The starting design was a 75-residue minibinder whose two helices lay against a mostly helical face of a SLOG family protein from Streptomyces.

Target sequence, possibly a single domain of the protein: MRVIATGSRKWANALAVYDALWDVYQKQHAFHLVHGACATGADALAAQWFRVAGQYLGCTVETFPANWAGRGKAAGPERNRRMVNAGADLVLPFPLPEGTGTQMTMQYAKEMGIKVRVIEP

Starting design: MNKEELKDAVEYWKGLKSAYYDLTHYSKKVYKMMKKEGFPKKYQEDGKGYIKEAKEDHKKAKARVKELKAALAAA

Predicted starting complex, target first:
Amino acid sequence: MRVIATGSRKWANALAVYDALWDVYQKQHAFHLVHGACATGADALAAQWFRVAGQYLGCTVETFPANWAGRGKAAGPERNRRMVNAGADLVLPFPLPEGTGTQMTMQYAKEMGIKVRVIEP
Amino acid sequence: MNKEELKDAVEYWKGLKSAYYDLTHYSKKVYKMMKKEGFPKKYQEDGKGYIKEAKEDHKKAKARVKELKAALAAA
Repeated sequence: MRVIATGSRKWANALAVYDALWDVYQKQHAFHLVHGACATGADALAAQWFRVAGQYLGCTVETFPANWAGRGKAAGPERNRRMVNAGADLVLPFPLPEGTGTQMTMQYAKEMGIKVRVIEP
Repeated sequence: MNKEELKDAVEYWKGLKSAYYDLTHYSKKVYKMMKKEGFPKKYQEDGKGYIKEAKEDHKKAKARVKELKAALAAA
């Protein structure tokens, strides 16, 4: 099972991220976690969860870092599109009202027929 | 840093402080599960280490918030 965690770089509610990933484990057991490898926000919190829990629960991880040097402002949206195009069974978006990148990514996932479970801050 | 930058830094480090506090409690939850379910001893030792690491990160973030708030008040 492939699960994309995607969200704002300003996301601060760590328990929301941890509990969402823990809930996936409780229902599906080991899964393949996918995230964008940002140093902050939802990606960073998902990476923390994998380091302290997921890897010992039999989970695996794949990251899609943005090419900031090659794409500038377009790097995040381009990376998010690549992440969804690689396929997933579930997308867990962590959106904030001020940002649009996460909303665009979850809308794209819905258009591709992927299940989306939005996490509120 | 100017006053606006200091204000942004305060909010950023307050977020990290909160996240490390939550990670400490969550790491304890995972550790208890590993013990209850009889996970390998190596995993249990790693789990104790992550609790200690999260506690230290929280302490550092708390100190950083205090420093930044003091700098903001003086700006």

On the binder's first helix, D22 rested against the target's L15, and L23 against its Y18 and V52. The binder's Y26 lay among the target's Y18, W22 and W49, with a hydrogen bond to W49. Further along, binder residues K29 and M33 met the target's W22, V30 met its A53, and M34 its Y56. F39, in the binder's connecting loop, covered the target's L57.

From the second helix, the binder's Y43, D46 and Y50 gathered around the target's Y56, with D46 and Y50 hydrogen-bonding to it. Y50 also leaned on the target's R51 and V52, and the binder's E53 formed a salt bridge with R51.

All structures here, and all verdicts on whether binding rose, fell or held, came from computation rather than measurement. Each round changed the working design, meaning the best one up to that point.

In round 1, the binder bearing A19V+M34V+D46E+E53R was predicted to underperform the working design by a wide margin. No reliable model of the complex emerged, leaving only the old contacts to reason from. The binder's A19 had grazed the target's A14, Y18 and L45, while M34 and D46 had both touched its Y56. E53R set a positive charge where an acid had paired with the target's R51, a plausible source of repulsion, but any of the four changes could have contributed.

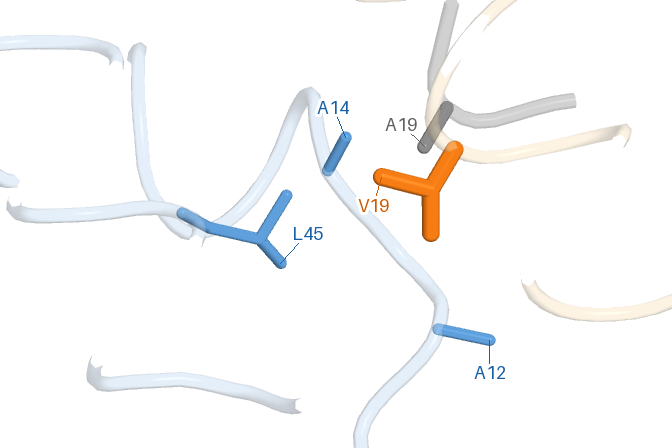
A19V beside the target's A12, A14 and L45, with the old side chain in gray, the new one in orange and target residues in blue. These views use one predicted model apiece and draw its polar contacts as dashes; the text follows the consensus of the predictions, so the two can differ.

When Y43I was put into the binder in round 2, predicted affinity for the target fell. The tyrosine had rested against the target's Y56, and the isoleucine variant could not be placed with confidence. Keeping a hydrophobic side chain at this position on the second helix was apparently not enough.

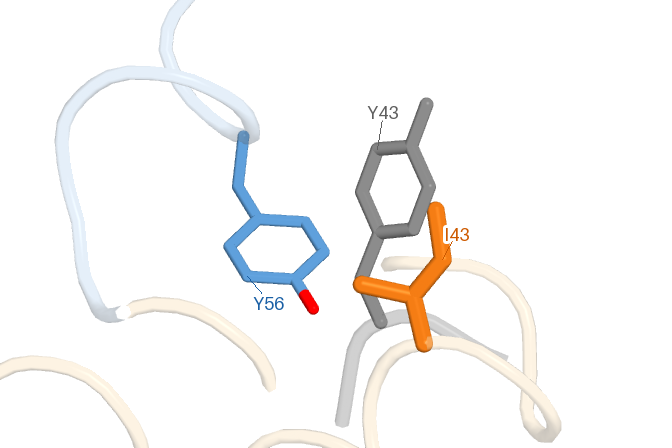
Y43I next to the target's Y56.

Under M33I, in round 3, computed affinity went down sharply, and the binding pose became uncertain. The binder's M33 had lain against the target's W22. Methionine is long and flexible and can settle along an indole ring, whereas isoleucine is shorter and branches next to the backbone, so it may have been unable to make the same fit.

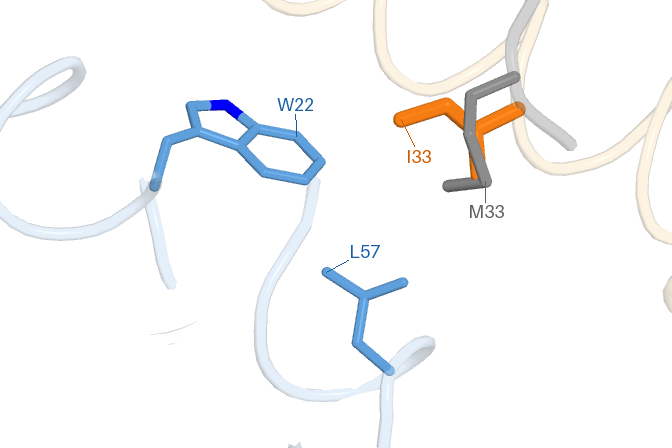
M33I with the target's W22 and L57.

The modelled interface after E53D, in round 4, was plausibly much less stable, with no dependable pose. Aspartate kept the negative charge that had paired with the target's R51 but held it one methylene closer to the binder's backbone. The salt bridge may have needed glutamate's reach, and aspartate is also less comfortable in a helix.

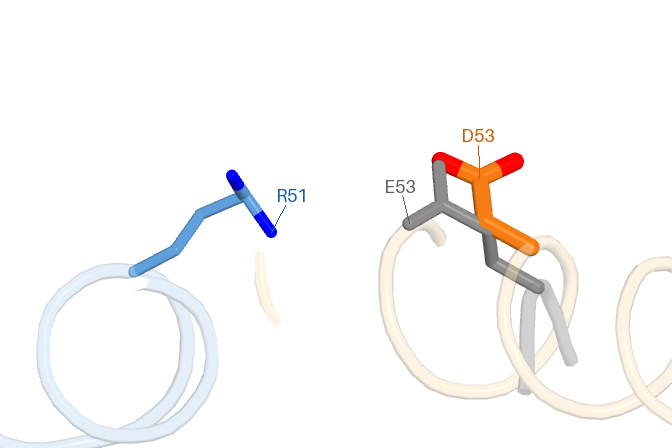
E53D and the target's R51.

Against the working design, round 5's S27Y likely lost heavily on predicted binding. The small serine on the binder's first helix had only brushed the target's V52. The variant's position on the target was unresolved, but a reasonable inference was that a tyrosine ring had too little room here.

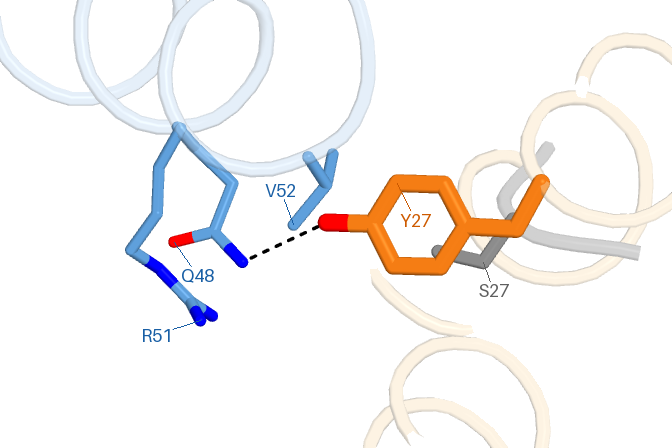
S27Y near the target's Q48, R51 and V52.

Against the target, the L23I+F39Q+D46M+Y50I variant of round 6 was predicted to perform far worse than the working design, and it yielded no trustworthy complex. The changes to D46 and Y50 removed the binder groups that had hydrogen-bonded to the target's Y56. F39Q put a polar amide where a ring had covered the target's L57, and L23I reshaped the side chain facing its Y18 and V52. Their separate effects could not be told apart.

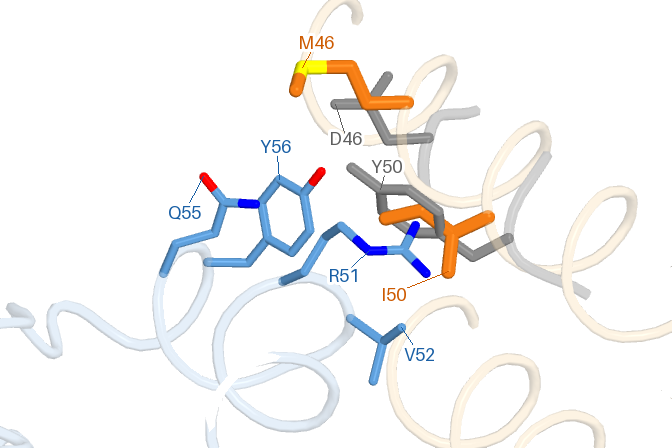
Y50I and D46M with the target's R51, V52, Q55 and Y56.

The binder bearing G15A+M33L+D46E+E53G, in round 7, fell far short of the working design in predicted binding, and its pose was left in doubt. The binder's G15 had made no lasting contact. The other changes altered the side chains against the target's W22 and Y56 and removed the acid that had paired with its R51. The loss agreed with rounds 3 and 4, though it singled out no one change.

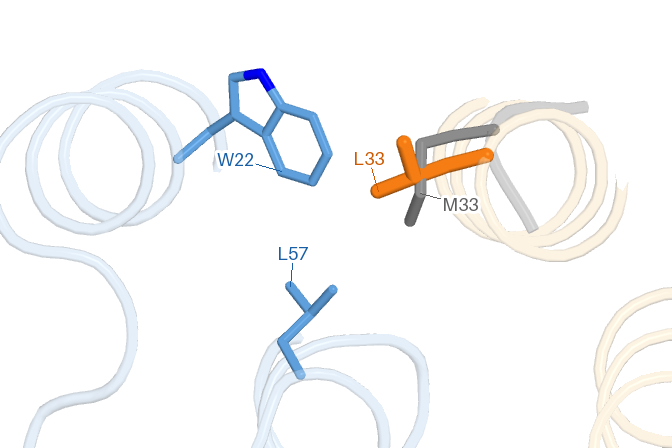
M33L beside the target's W22 and L57.

With A19K+D22S+L23R+Y50L in the binder in round 8, expected affinity dropped steeply, and no convincing pose was found. Long, positively charged side chains replaced the binder's A19 and L23, which had faced a largely nonpolar patch including the target's Y18, L45 and V52. Burying charge there would probably be costly. However, Y50L also gave up a hydrogen bond to the target's Y56, and D22S shortened the residue beside its L15, so the cause stayed open.

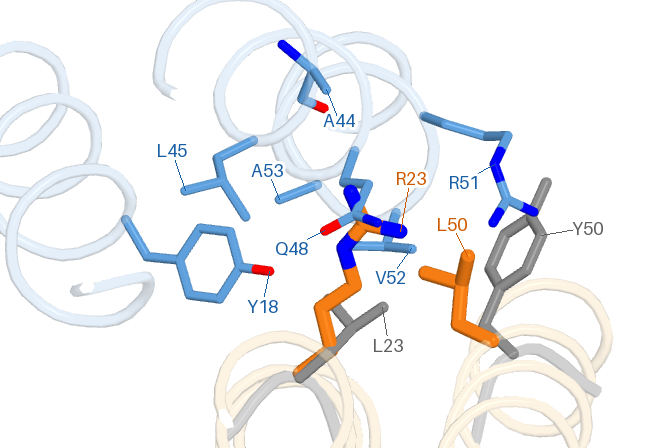
Y50L and L23R, laid onto the earlier design's pose, with target residues including Y18, L45, R51 and V52.

Under Y43D, in round 9, predicted affinity went up substantially. The aspartate sat against the target's Y56, just as the tyrosine had, so the contacts did not explain the gain. Together with the loss for isoleucine, it suggested that a small polar side chain suited this spot better than a hydrophobic one. Y43D was carried into the working design.

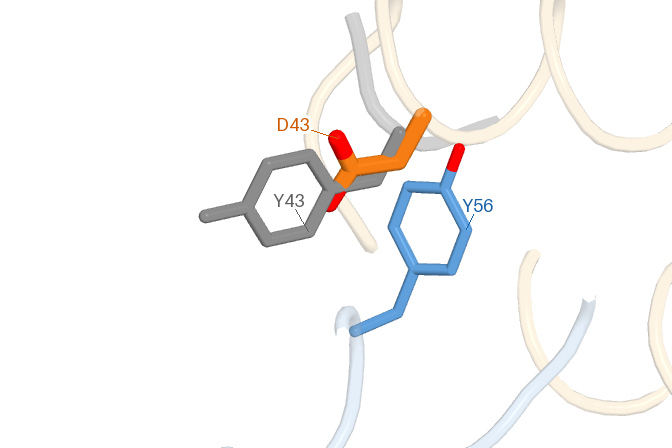
Y43D next to the target's Y56.

The modelled interface after Y50H, in round 10, was plausibly more stable. Histidine preserved the tyrosine's packing against the target's R51, V52 and Y56 and its hydrogen bond to Y56. It also added hydrogen bonding to R51, including to that residue's backbone. A compact ring with polar nitrogens seemed able to provide both packing and hydrogen bonds, which the isoleucine and leucine in earlier combinations could not have done. Y50H was kept alongside Y43D.

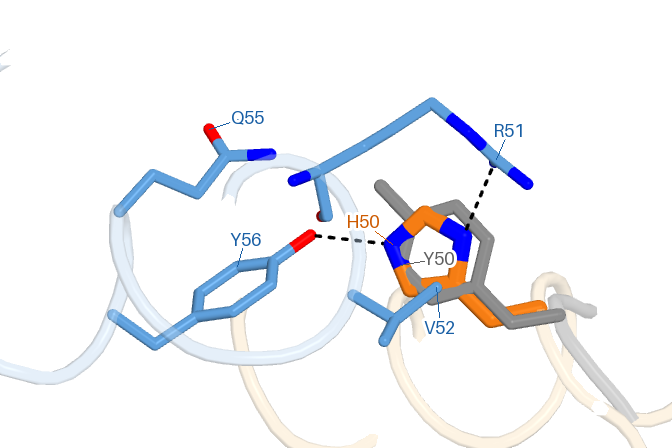
Y50H among the target's R51, V52, Q55 and Y56.

Compared with the new working design, M34S in round 11 likely lost on computed binding by a large margin. The binder's methionine had lain against the ring of the target's Y56, and the serine variant had no well-defined pose. Serine was probably too short and polar to cover that aromatic surface.

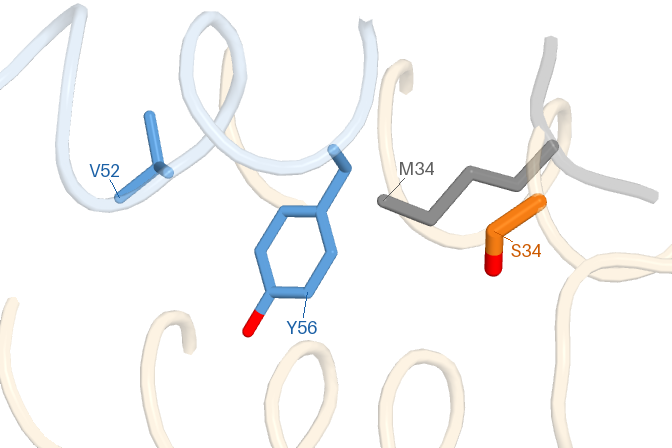
M34S with the target's V52 and Y56.

The D22G variant of round 12 was predicted to perform on par with the working design. The binder's D22 had been resting against the target's A14 and L15, whereas glycine only skimmed L15 and Y18. Contacts shifted along the first helix as well. The binder's Y26 left the target's W49 and hydrogen-bonded to its D19, and the binder's L23 lost the target's V52, while V30 and M33 picked up the target's Y56 and L57, respectively. These gains and losses may have cancelled out, and the change was not adopted.

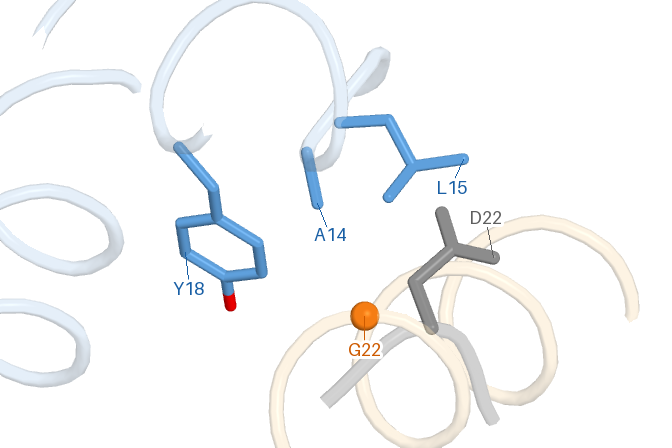
D22G near the target's A14, L15 and Y18.

In round 13, the binder bearing M33W+M34W+D43W+D46L was computed to underperform the working design badly, and it could not be reliably positioned. Tryptophans replaced the binder residues touching the target's W22 and Y56, and leucine removed D46's hydrogen bond to Y56. Crowding was one possible cause, and losing the aspartate gained in round 9 was another.

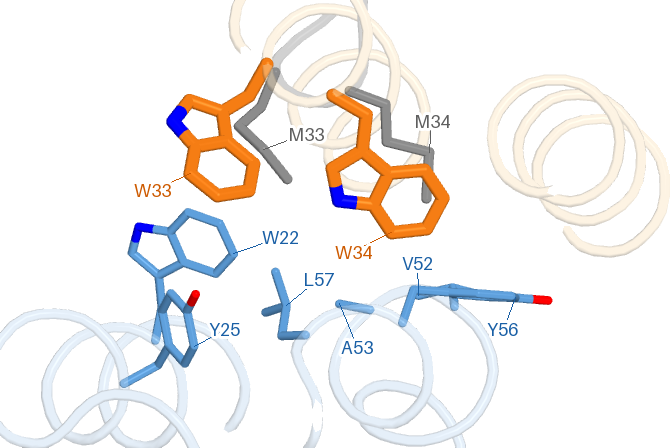
M33W and M34W with target residues including W22, Y25, Y56 and L57.

When V30M went into the binder in round 14, predicted affinity held. Methionine retained the valine's contact with the target's A53 and extended to its L57. The position evidently had room for a longer nonpolar side chain, but the added contact brought no clear benefit, so the working design kept valine.

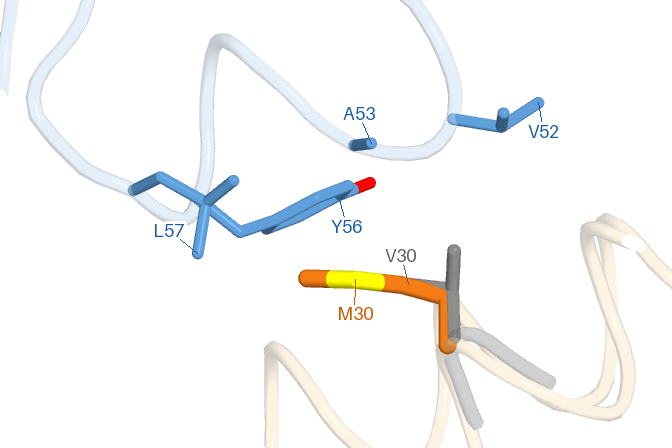
V30M among the target's V52, A53, Y56 and L57.

Under F39Q, tested alone in round 15, modelled affinity went far down. In the working design, this loop phenylalanine had covered both Y56 and L57 of the target. Glutamine gave up that packing for a hydrogen bond to the backbone of Y56. Elsewhere, the binder's M33 reached the target's L57, and its H50 stopped packing against the target's R51. The new hydrogen bond appeared to be a poor exchange for burying nonpolar surface under a ring.

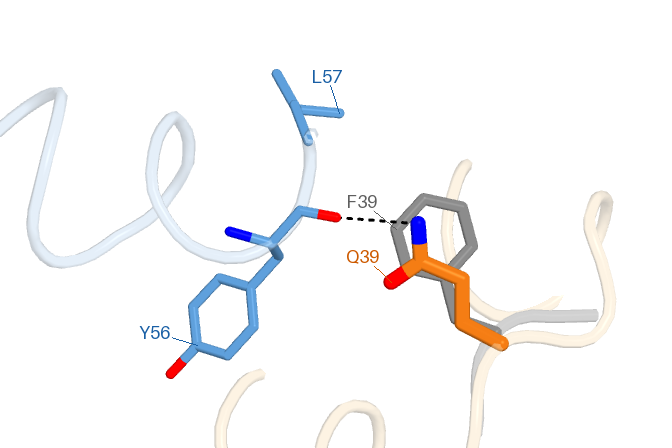
F39Q beside the target's Y56 and L57.

The predicted interface after M34K, in round 16, was plausibly far less stable. Lysine still lay against the target's Y56, but the binder's F39 lost its contact with the target's L57. Although lysine roughly matches methionine in length, its charged tip may have unsettled this hydrophobic cluster. Together with M34S, it suggested that the position needed nonpolar character as well as reach.

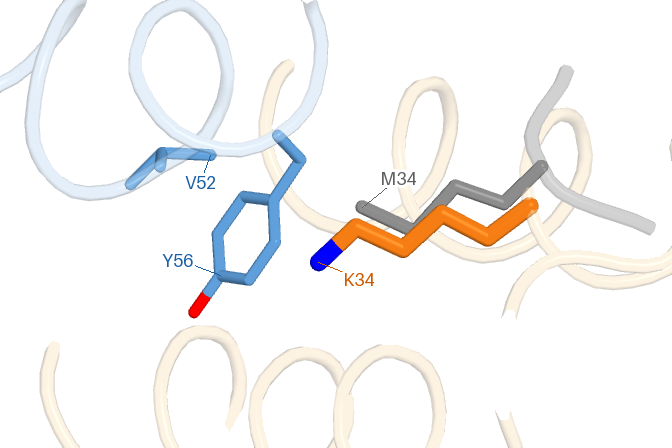
M34K with the target's V52 and Y56.

Against the working design, N2S in round 17 likely tied on predicted binding. Neither asparagine nor serine, in the loop at the binder's N-terminus, made a lasting contact with the target. A neutral result fitted a swap of small polar residues away from the interface, and the change was left out.

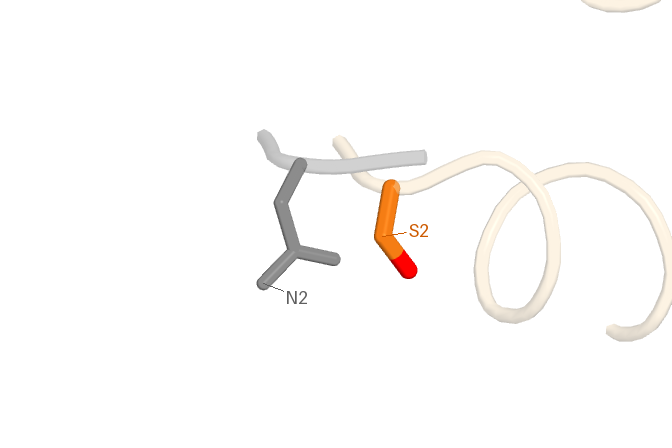
N2S, with no target residue close enough to be drawn.

Against the target, round 18's L16F+A19S+M34F+D57E variant was predicted to perform better than the working design. The binder's F16 lightly touched the target's T40, where leucine had made no steady contact. S19 grazed the target's A14, Y18 and L45 as alanine had, and the binder's position 57 stayed clear of the target with either acid. F34 took over methionine's place against the target's Y56. A nonpolar ring there would fit the losses seen with serine and lysine, but no variant isolated it, so the gain belonged to the set. All four changes were carried forward.

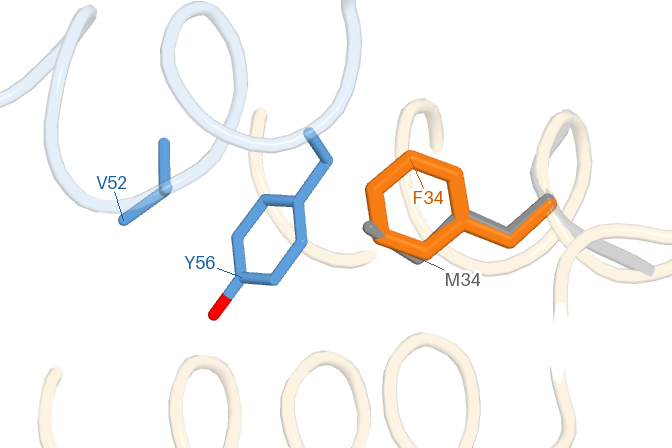
M34F with the target's V52 and Y56.

That variant was the best design overall, differing from the start by L16F+A19S+M34F+Y43D+Y50H+D57E. Its interface was modelled with confidence, and its predicted binding was far better than the starting design's.

Final design: MNKEELKDAVEYWKGFKSSYYDLTHYSKKVYKMFKKEGFPKKDQEDGKGHIKEAKEEHKKAKARVKELKAALAAA

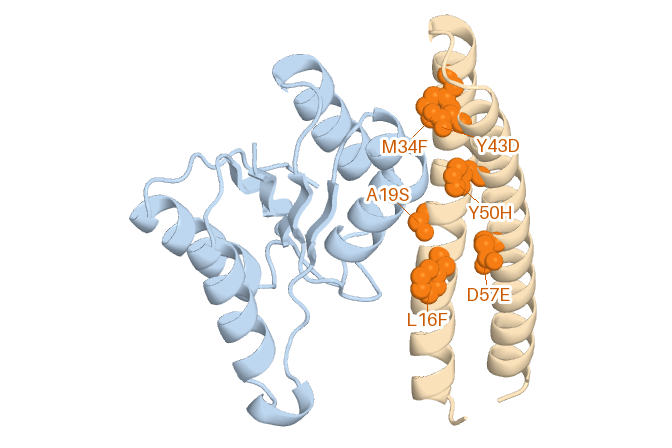
The whole final complex, with the target in pale blue, the binder in pale orange and the side chains that differ from the start as orange spheres.

Taken together, the predictions favored a binder that surrounded the target's Y56 with both nonpolar and polar side chains. The nonpolar side called for methionine or phenylalanine at binder position 34, and phenylalanine at 39, which also covered the target's L57. The polar side favored aspartate at 43 and histidine at 50, the latter hydrogen-bonding to the target's R51 and Y56. The binder's D46 also hydrogen-bonded to Y56, though it was only ever replaced in combinations. The predictions further favored glutamate at binder position 53 to reach the target's R51, and methionine at 33 against its W22.

In the final model, the binder's L23 and Y26 still lay against the target's Y18, and its Y12 rested on the target's T40, but none was tested alone. Binder positions 2, 22 and 30 tolerated the single changes tried. The predictions argued against polar or charged residues at binder positions 34 and 39, isoleucine at 33 or 43, a bulky ring at 27, and a shorter acid at 53.